The target was a peptidase S24/S26A/S26B/S26C domain-containing protein from an unclassified Acidiphilium.

Target sequence: MEGPIDLSEILDLRRPSRYPVRVAGDALARRGILSGDILIADAATPPAPGKVAVVMLAGDVLVAQLAWRNGQWQLLSGRAGTEPVPVEGDDAEIWAIITGLVRTQV

Starting minibinder: SIALLDKGDEFDFDLEALKDLPEELREFLAEVRKEAKKKVRKNKKKRKRLKKPLRDFMRAVFFYLQFPENEILFEKLEKAFENFRKEYREVIAQ

Computed backbone of the complex, before any changes:
């Protein structure tokens, strides 16, 4: 007999590679991702251009859209005129790829 | 963005940013922050061995802190912490 409904089961958080993340700010608004959204991240999903990723960069954890330029990953800014940030160096790493979105305040 | 480390040192944990972690974890990280400077920071082999355990742990921390009442995320955090602690203690025992 199935137990009670668990939001982590609905979001498939039992998978070892899968995690939720809260969105703060409007940097991803052009992707339809708004402050207050909950994103579903998966560490086993390979990166691809255009995907949104969780990235560790110099001690900070960021959520940003990926681009592939000149043989390297770059993080796109949601603000016009702001330069892409390369994902490079020993302390830079893509941690997970966003594969879903949950919005509770409609 | 969320800062988990001070100024780009992989063992320089921002203990204020991590204050909502369970006390056992925070106490261990405080010890690592102090000890790694002397015993690990300038040793490339030790840093290389610890890279994946630390990444897995810090990644689990990042997600847990956003949903600290979630039991599944806490279990993932505990598992990653146990592995990091084990690997760290083996590394500094050498």

All structures and binding effects here were predicted by computation, and none was measured.

## Candidate 1: I2W and R59K

Binder I2 made a backbone hydrogen bond with target V61, while binder R59 lay against target W95 and hydrogen-bonded to its backbone. Predicted binding after these replacements was worse than that of the baseline, the starting design. W2 added packing on target V61 and V63, but K59 lost the hydrogen bond, perhaps because lysine lacks arginine's reach.

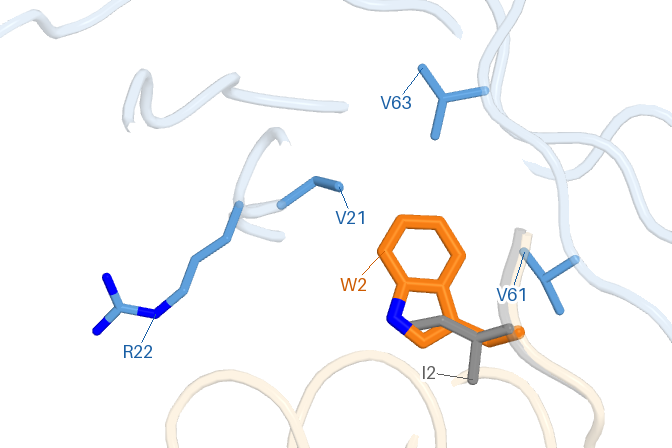
I2W near target V21, R22, V61 and V63, with the old side chain gray, the new one orange and target residues blue. In every panel, a dashed line is a polar contact in that particular model; the discussion ignores those that don't recur across predictions.

## Candidate 2: L4V and K76W

Binder L4 touched target V61 and W95 and bonded backbone to backbone with G59. Binder K76 rested on target Y19 and hydrogen-bonded to the backbones of L13, R15 and R18. With both replaced, predicted affinity fell sharply. No reliable complex emerged, but valine's shorter reach or the loss of lysine's amine could have been responsible.

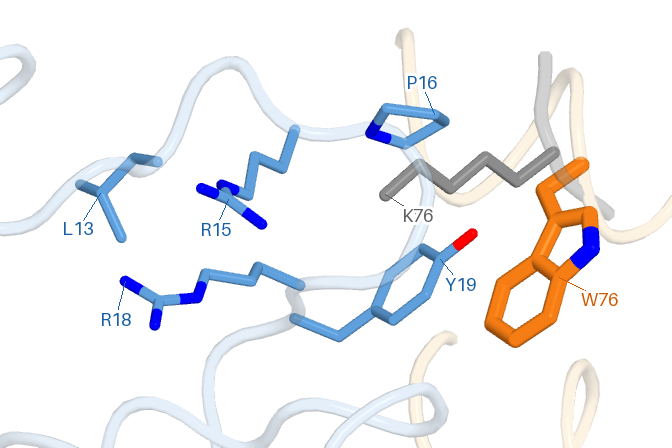
K76W near target L13, R15, R18 and Y19.

## Candidate 3: S1K and F67Y

Binder S1 touched target L62, and binder F67 nestled among target P20, V21, R22 and I38. According to the structural model, the pair greatly decreased binding. K1 gained a salt bridge to target D60, but Y67 left V21 and I38, and binder Q66 lost a hydrogen bond to R22. The largely nonpolar site may have had no room for a hydroxyl.

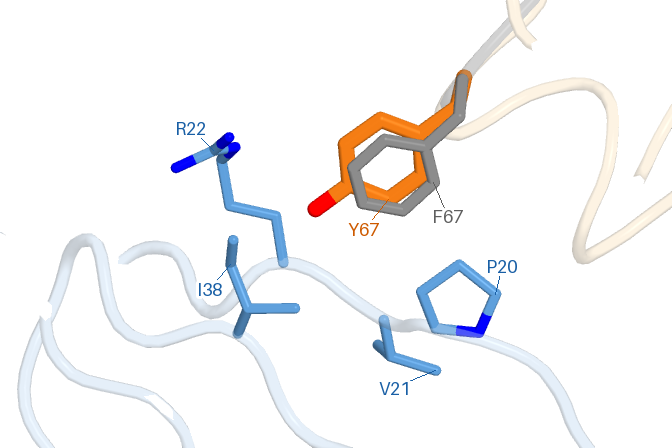
F67Y near target P20, V21, R22 and I38.

## Candidate 4: G8N and F67V

Binder G8 had no steady target contact, whereas binder F67 covered the patch around target V21 and I38. These replacements would probably have compromised binding severely. N8 found no partner, V67 only grazed target P20, and binder Q66 again lost its bond to R22. Valine was likely too small to stand in for the ring.

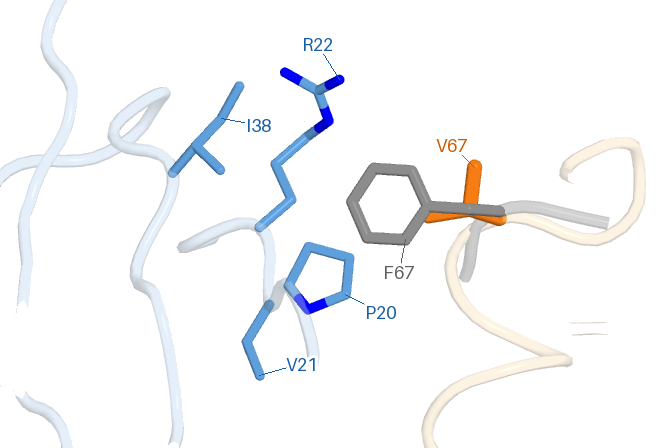
F67V near target P20, V21, R22 and I38.

## Candidate 5: L5A and R59I

Binder L5 lay against target G59 and shared a backbone hydrogen bond with it, while binder R59 engaged target W95. This candidate was expected to bind much less tightly. A5 kept its bond but lost the packing. I59 touched target Y19 and W95, yet its nonpolar side chain could not replace arginine's hydrogen bond. Either loss may have mattered.

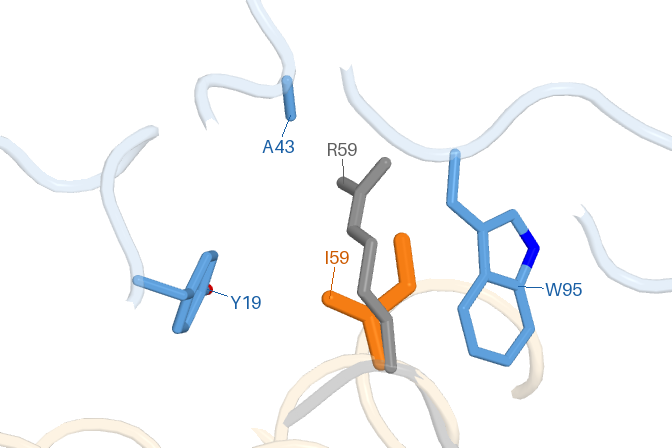
R59I near target Y19, A43 and W95.

## Candidate 6: R59Y and F62I

Binder R59 held target W95, and binder F62 sat on target V54 and V61. Modelled binding after the replacements was far worse than the baseline's. The binder could not be placed with confidence, so the cause remained uncertain, though both an arginine donor and a ring suited to the valines had been removed.

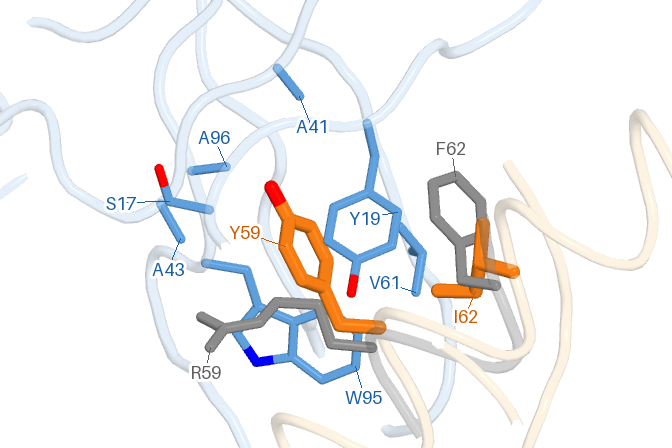
R59Y and F62I near target Y19, V61 and W95.

## Candidate 7: G8D and F63L

Binder G8 made no lasting contact, while binder F63 reached target Y19, P20, V21, A41 and V54. With these replacements, computed affinity dropped steeply. The model gave no trustworthy arrangement. Leucine may have underfilled that hydrophobic pocket, although aspartate could also have disturbed the binder's loop.

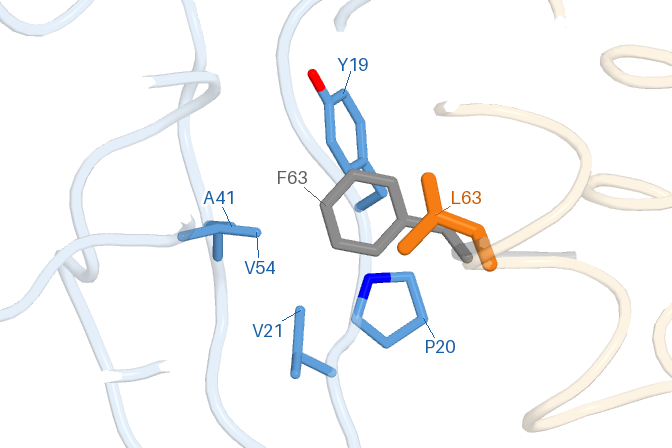
F63L near target Y19, P20, V21, A41 and V54.

## Candidate 8: I2L and M58L

Binder I2 met target V61 through its backbone, and binder M58 leaned on target W95. According to the structural model, the two leucines increased binding, and this candidate became the baseline. The contacts were unchanged and did not explain the gain. Leucine's good fit in helices may have helped at position 58, but neither replacement was tested alone.

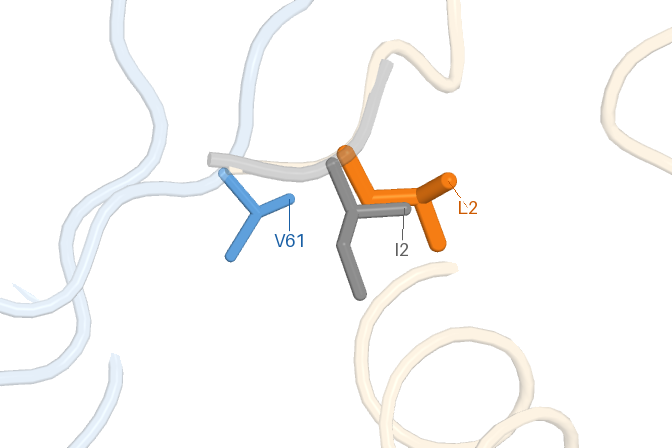
I2L near target V61.

## Candidate 9: F63I and I72K

Binder F63 filled the pocket between target Y19 and V54, and binder I72 touched target L13 and R14. Binding would probably have suffered with this pair. I63 retained only Y19, K72 had no steady contact, and binder K76 lost its bonds to target L13 and R15. Isoleucine may have filled the pocket poorly, and lysine may have been repelled by the nearby target arginines.

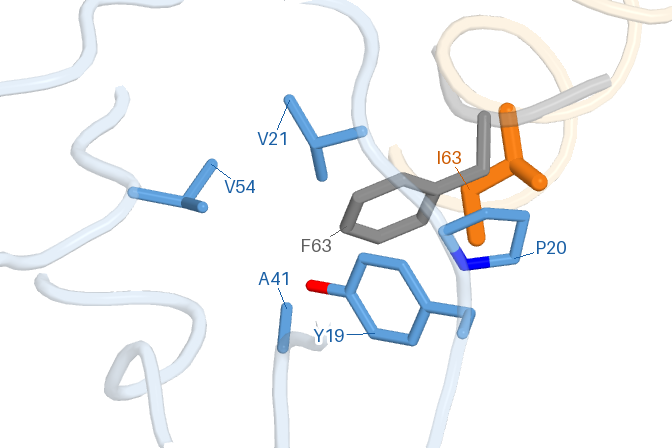
F63I near target Y19, P20, V21, A41 and V54.

## Candidate 10: R59L and Q66Y

Binder R59 hydrogen-bonded to the backbone of target W95. Binder Q66 did likewise with target R22 and also touched V21. With both replaced, the binder was expected to bind far less tightly. No dependable binding geometry was found, plausibly because two polar groups suited to the target's backbone had gone at once.

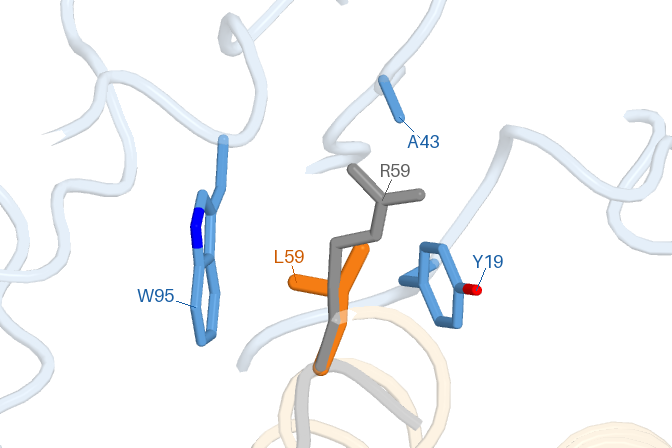
R59L near target Y19, A43 and W95.

## Candidate 11: L2Y and L73Y

Binder L2 made the backbone bond to target V61, and binder L73 touched target P20. Predicted binding with the two tyrosines was much worse than the baseline's. Y2 kept its bond and Y73 added target Y19, but binder F63, F67 and I72 lost target V54, V21 and L13, respectively. The bulkier ring at 73 may have displaced its neighbors.

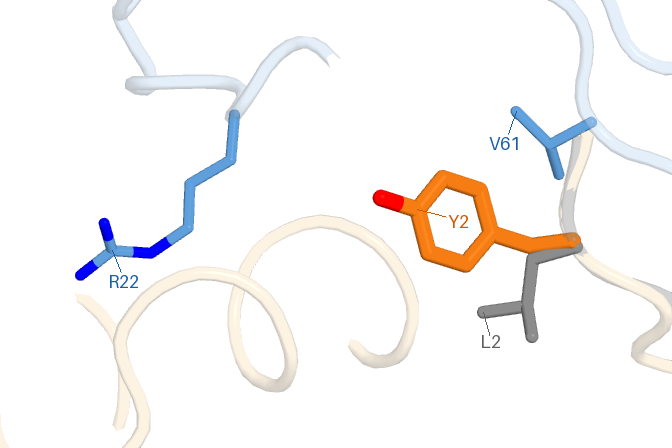
L2Y near target R22 and V61.

## Candidate 12: A3Q and F63W

Binder A3 only brushed target G59 and D60, while binder F63 occupied the pocket lined by target V21, A41 and V54. Putting in these replacements lowered predicted affinity. Q3 settled against D60, but W63 touched just target Y19 and A96, suggesting that the larger ring did not fit inside.

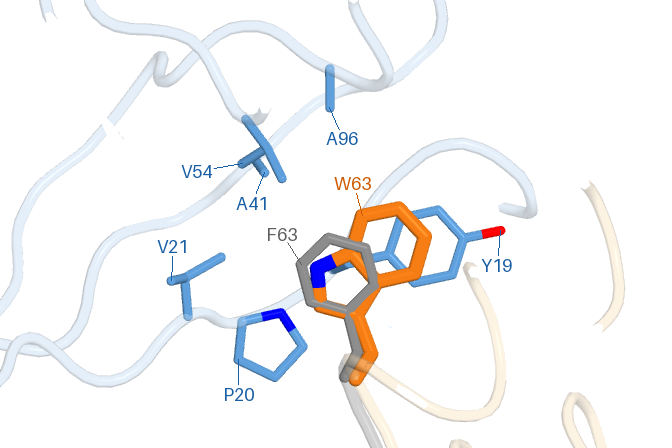
F63W near target Y19, V21, A41, V54 and A96.

## Candidate 13: F63M and L73F

Binder F63 spanned the pocket from target Y19 to V54, and binder L73 rested on target P20. In the model, the replacements decreased binding greatly. F73 kept P20, but M63 held only Y19, and binder L4, F62 and F67 each lost a contact. Methionine may have lacked the necessary shape, or a ring at 73 may again have crowded the interface.

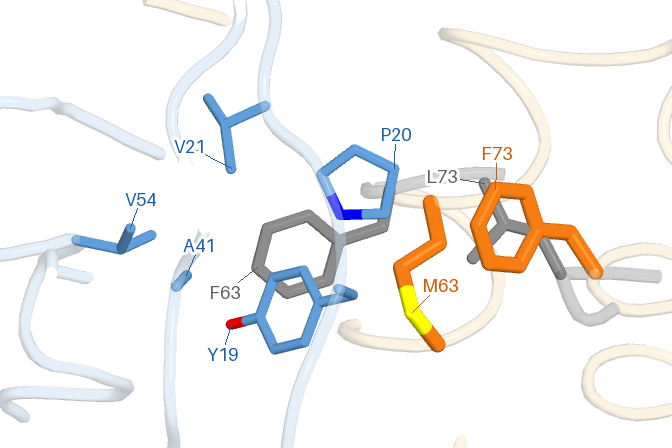
F63M and L73F near target Y19, P20, V21, A41 and V54.

## Candidate 14: K7E and K79E

Binder K7 skimmed target A58, and binder K79 had no steady partner. Reversing both charges would probably have left binding about the same, and the baseline was retained. Neither glutamate made a lasting target contact, so these positions appeared to lie outside the working interface.

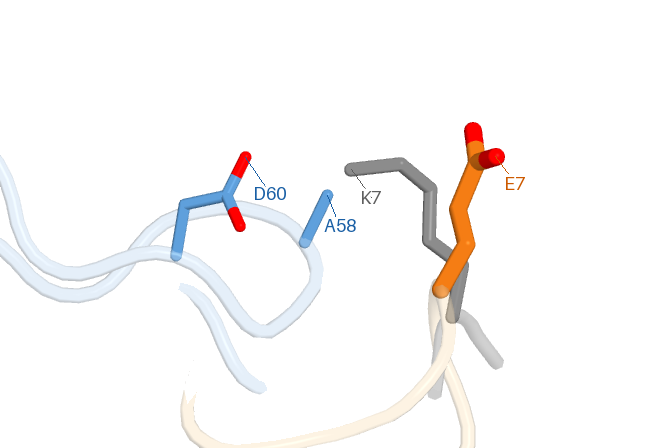
K7E near target A58 and D60.

## Candidate 15: A3Y and F63Y

Binder A3 lightly touched target G59 and D60, and binder F63 sat in the hydrophobic pocket. With two tyrosines there, the binder was expected to bind much more weakly. Y3 lay against D60, while Y63 kept target Y19, V21 and A41 but lost P20 and V54. Small gains elsewhere may not have offset placing a hydroxyl in nonpolar surroundings.

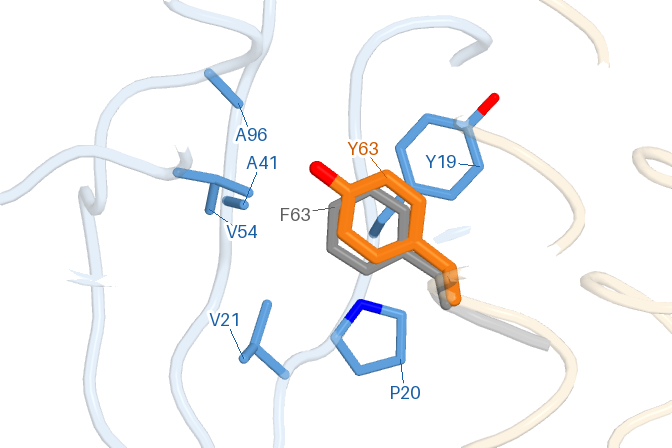
F63Y near target Y19, P20, V21, A41 and V54.

## Candidate 16: L2F and F62Y

Binder L2 shared a backbone bond with target V61, and binder F62 covered target V54 and V61. Predicted binding after these replacements was better than the baseline's, and both were carried forward. Each new residue kept its predecessor's contacts. Binder Q66 regained a backbone bond to target R22, but that had also happened in candidates 12 and 14, so the contacts left the improvement unexplained.

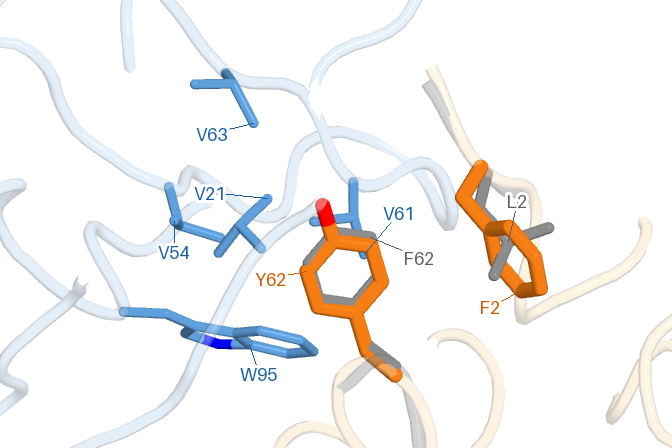
F62Y and L2F near target V21, V54, V61, V63 and W95.

## The resulting design

Candidate 16 was the best overall. It carried I2F, M58L and F62Y relative to the start, with better predicted binding and a confidently modelled interface.

Final sequence: SFALLDKGDEFDFDLEALKDLPEELREFLAEVRKEAKKKVRKNKKKRKRLKKPLRDFLRAVYFYLQFPENEILFEKLEKAFENFRKEYREVIAQ

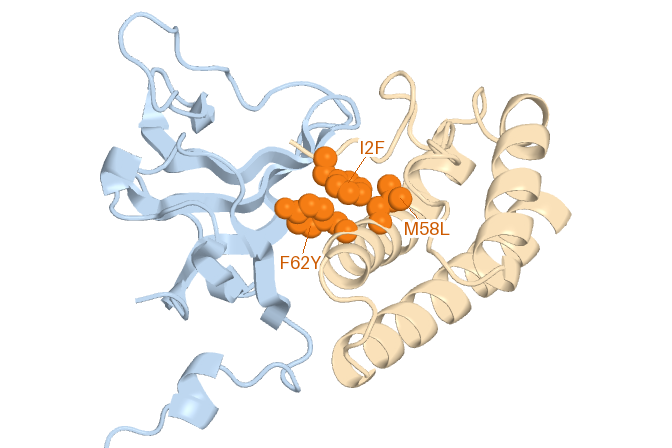
The final complex, with the target pale blue, the binder pale orange and side chains that differ from the start as orange spheres.

## What the target wanted

Because replacements came in pairs, preferences at single positions were inferences. The predictions favored phenylalanine at binder 63, in the pocket around target V21, A41 and V54, and at binder 67, against target P20 through R22 and I38. Every candidate that altered either ring fared worse, even with tyrosine. Binder 62 suited an aromatic residue over target V54 and V61 and accepted a hydroxyl.

The predictions also favored keeping binder R59, Q66 and K76 for hydrogen bonds to the target's backbone, and binder R55 for its salt bridge to target E93, though R55 was never varied. Binder residues 2, 4 and 5 supplied backbone bonds to target V61 and G59, with phenylalanine at 2 and leucine at 4 and 5 in the best design. Leucine at binder 58 suited target W95, and aliphatic residues at binder 72 and 73 suited target L13 and P20. Charge at binder 7 and 79 seemed to matter little. The predictions argued against lysine at binder 72, rings at 73, and giving up established packing or hydrogen bonds for new contacts at the edge.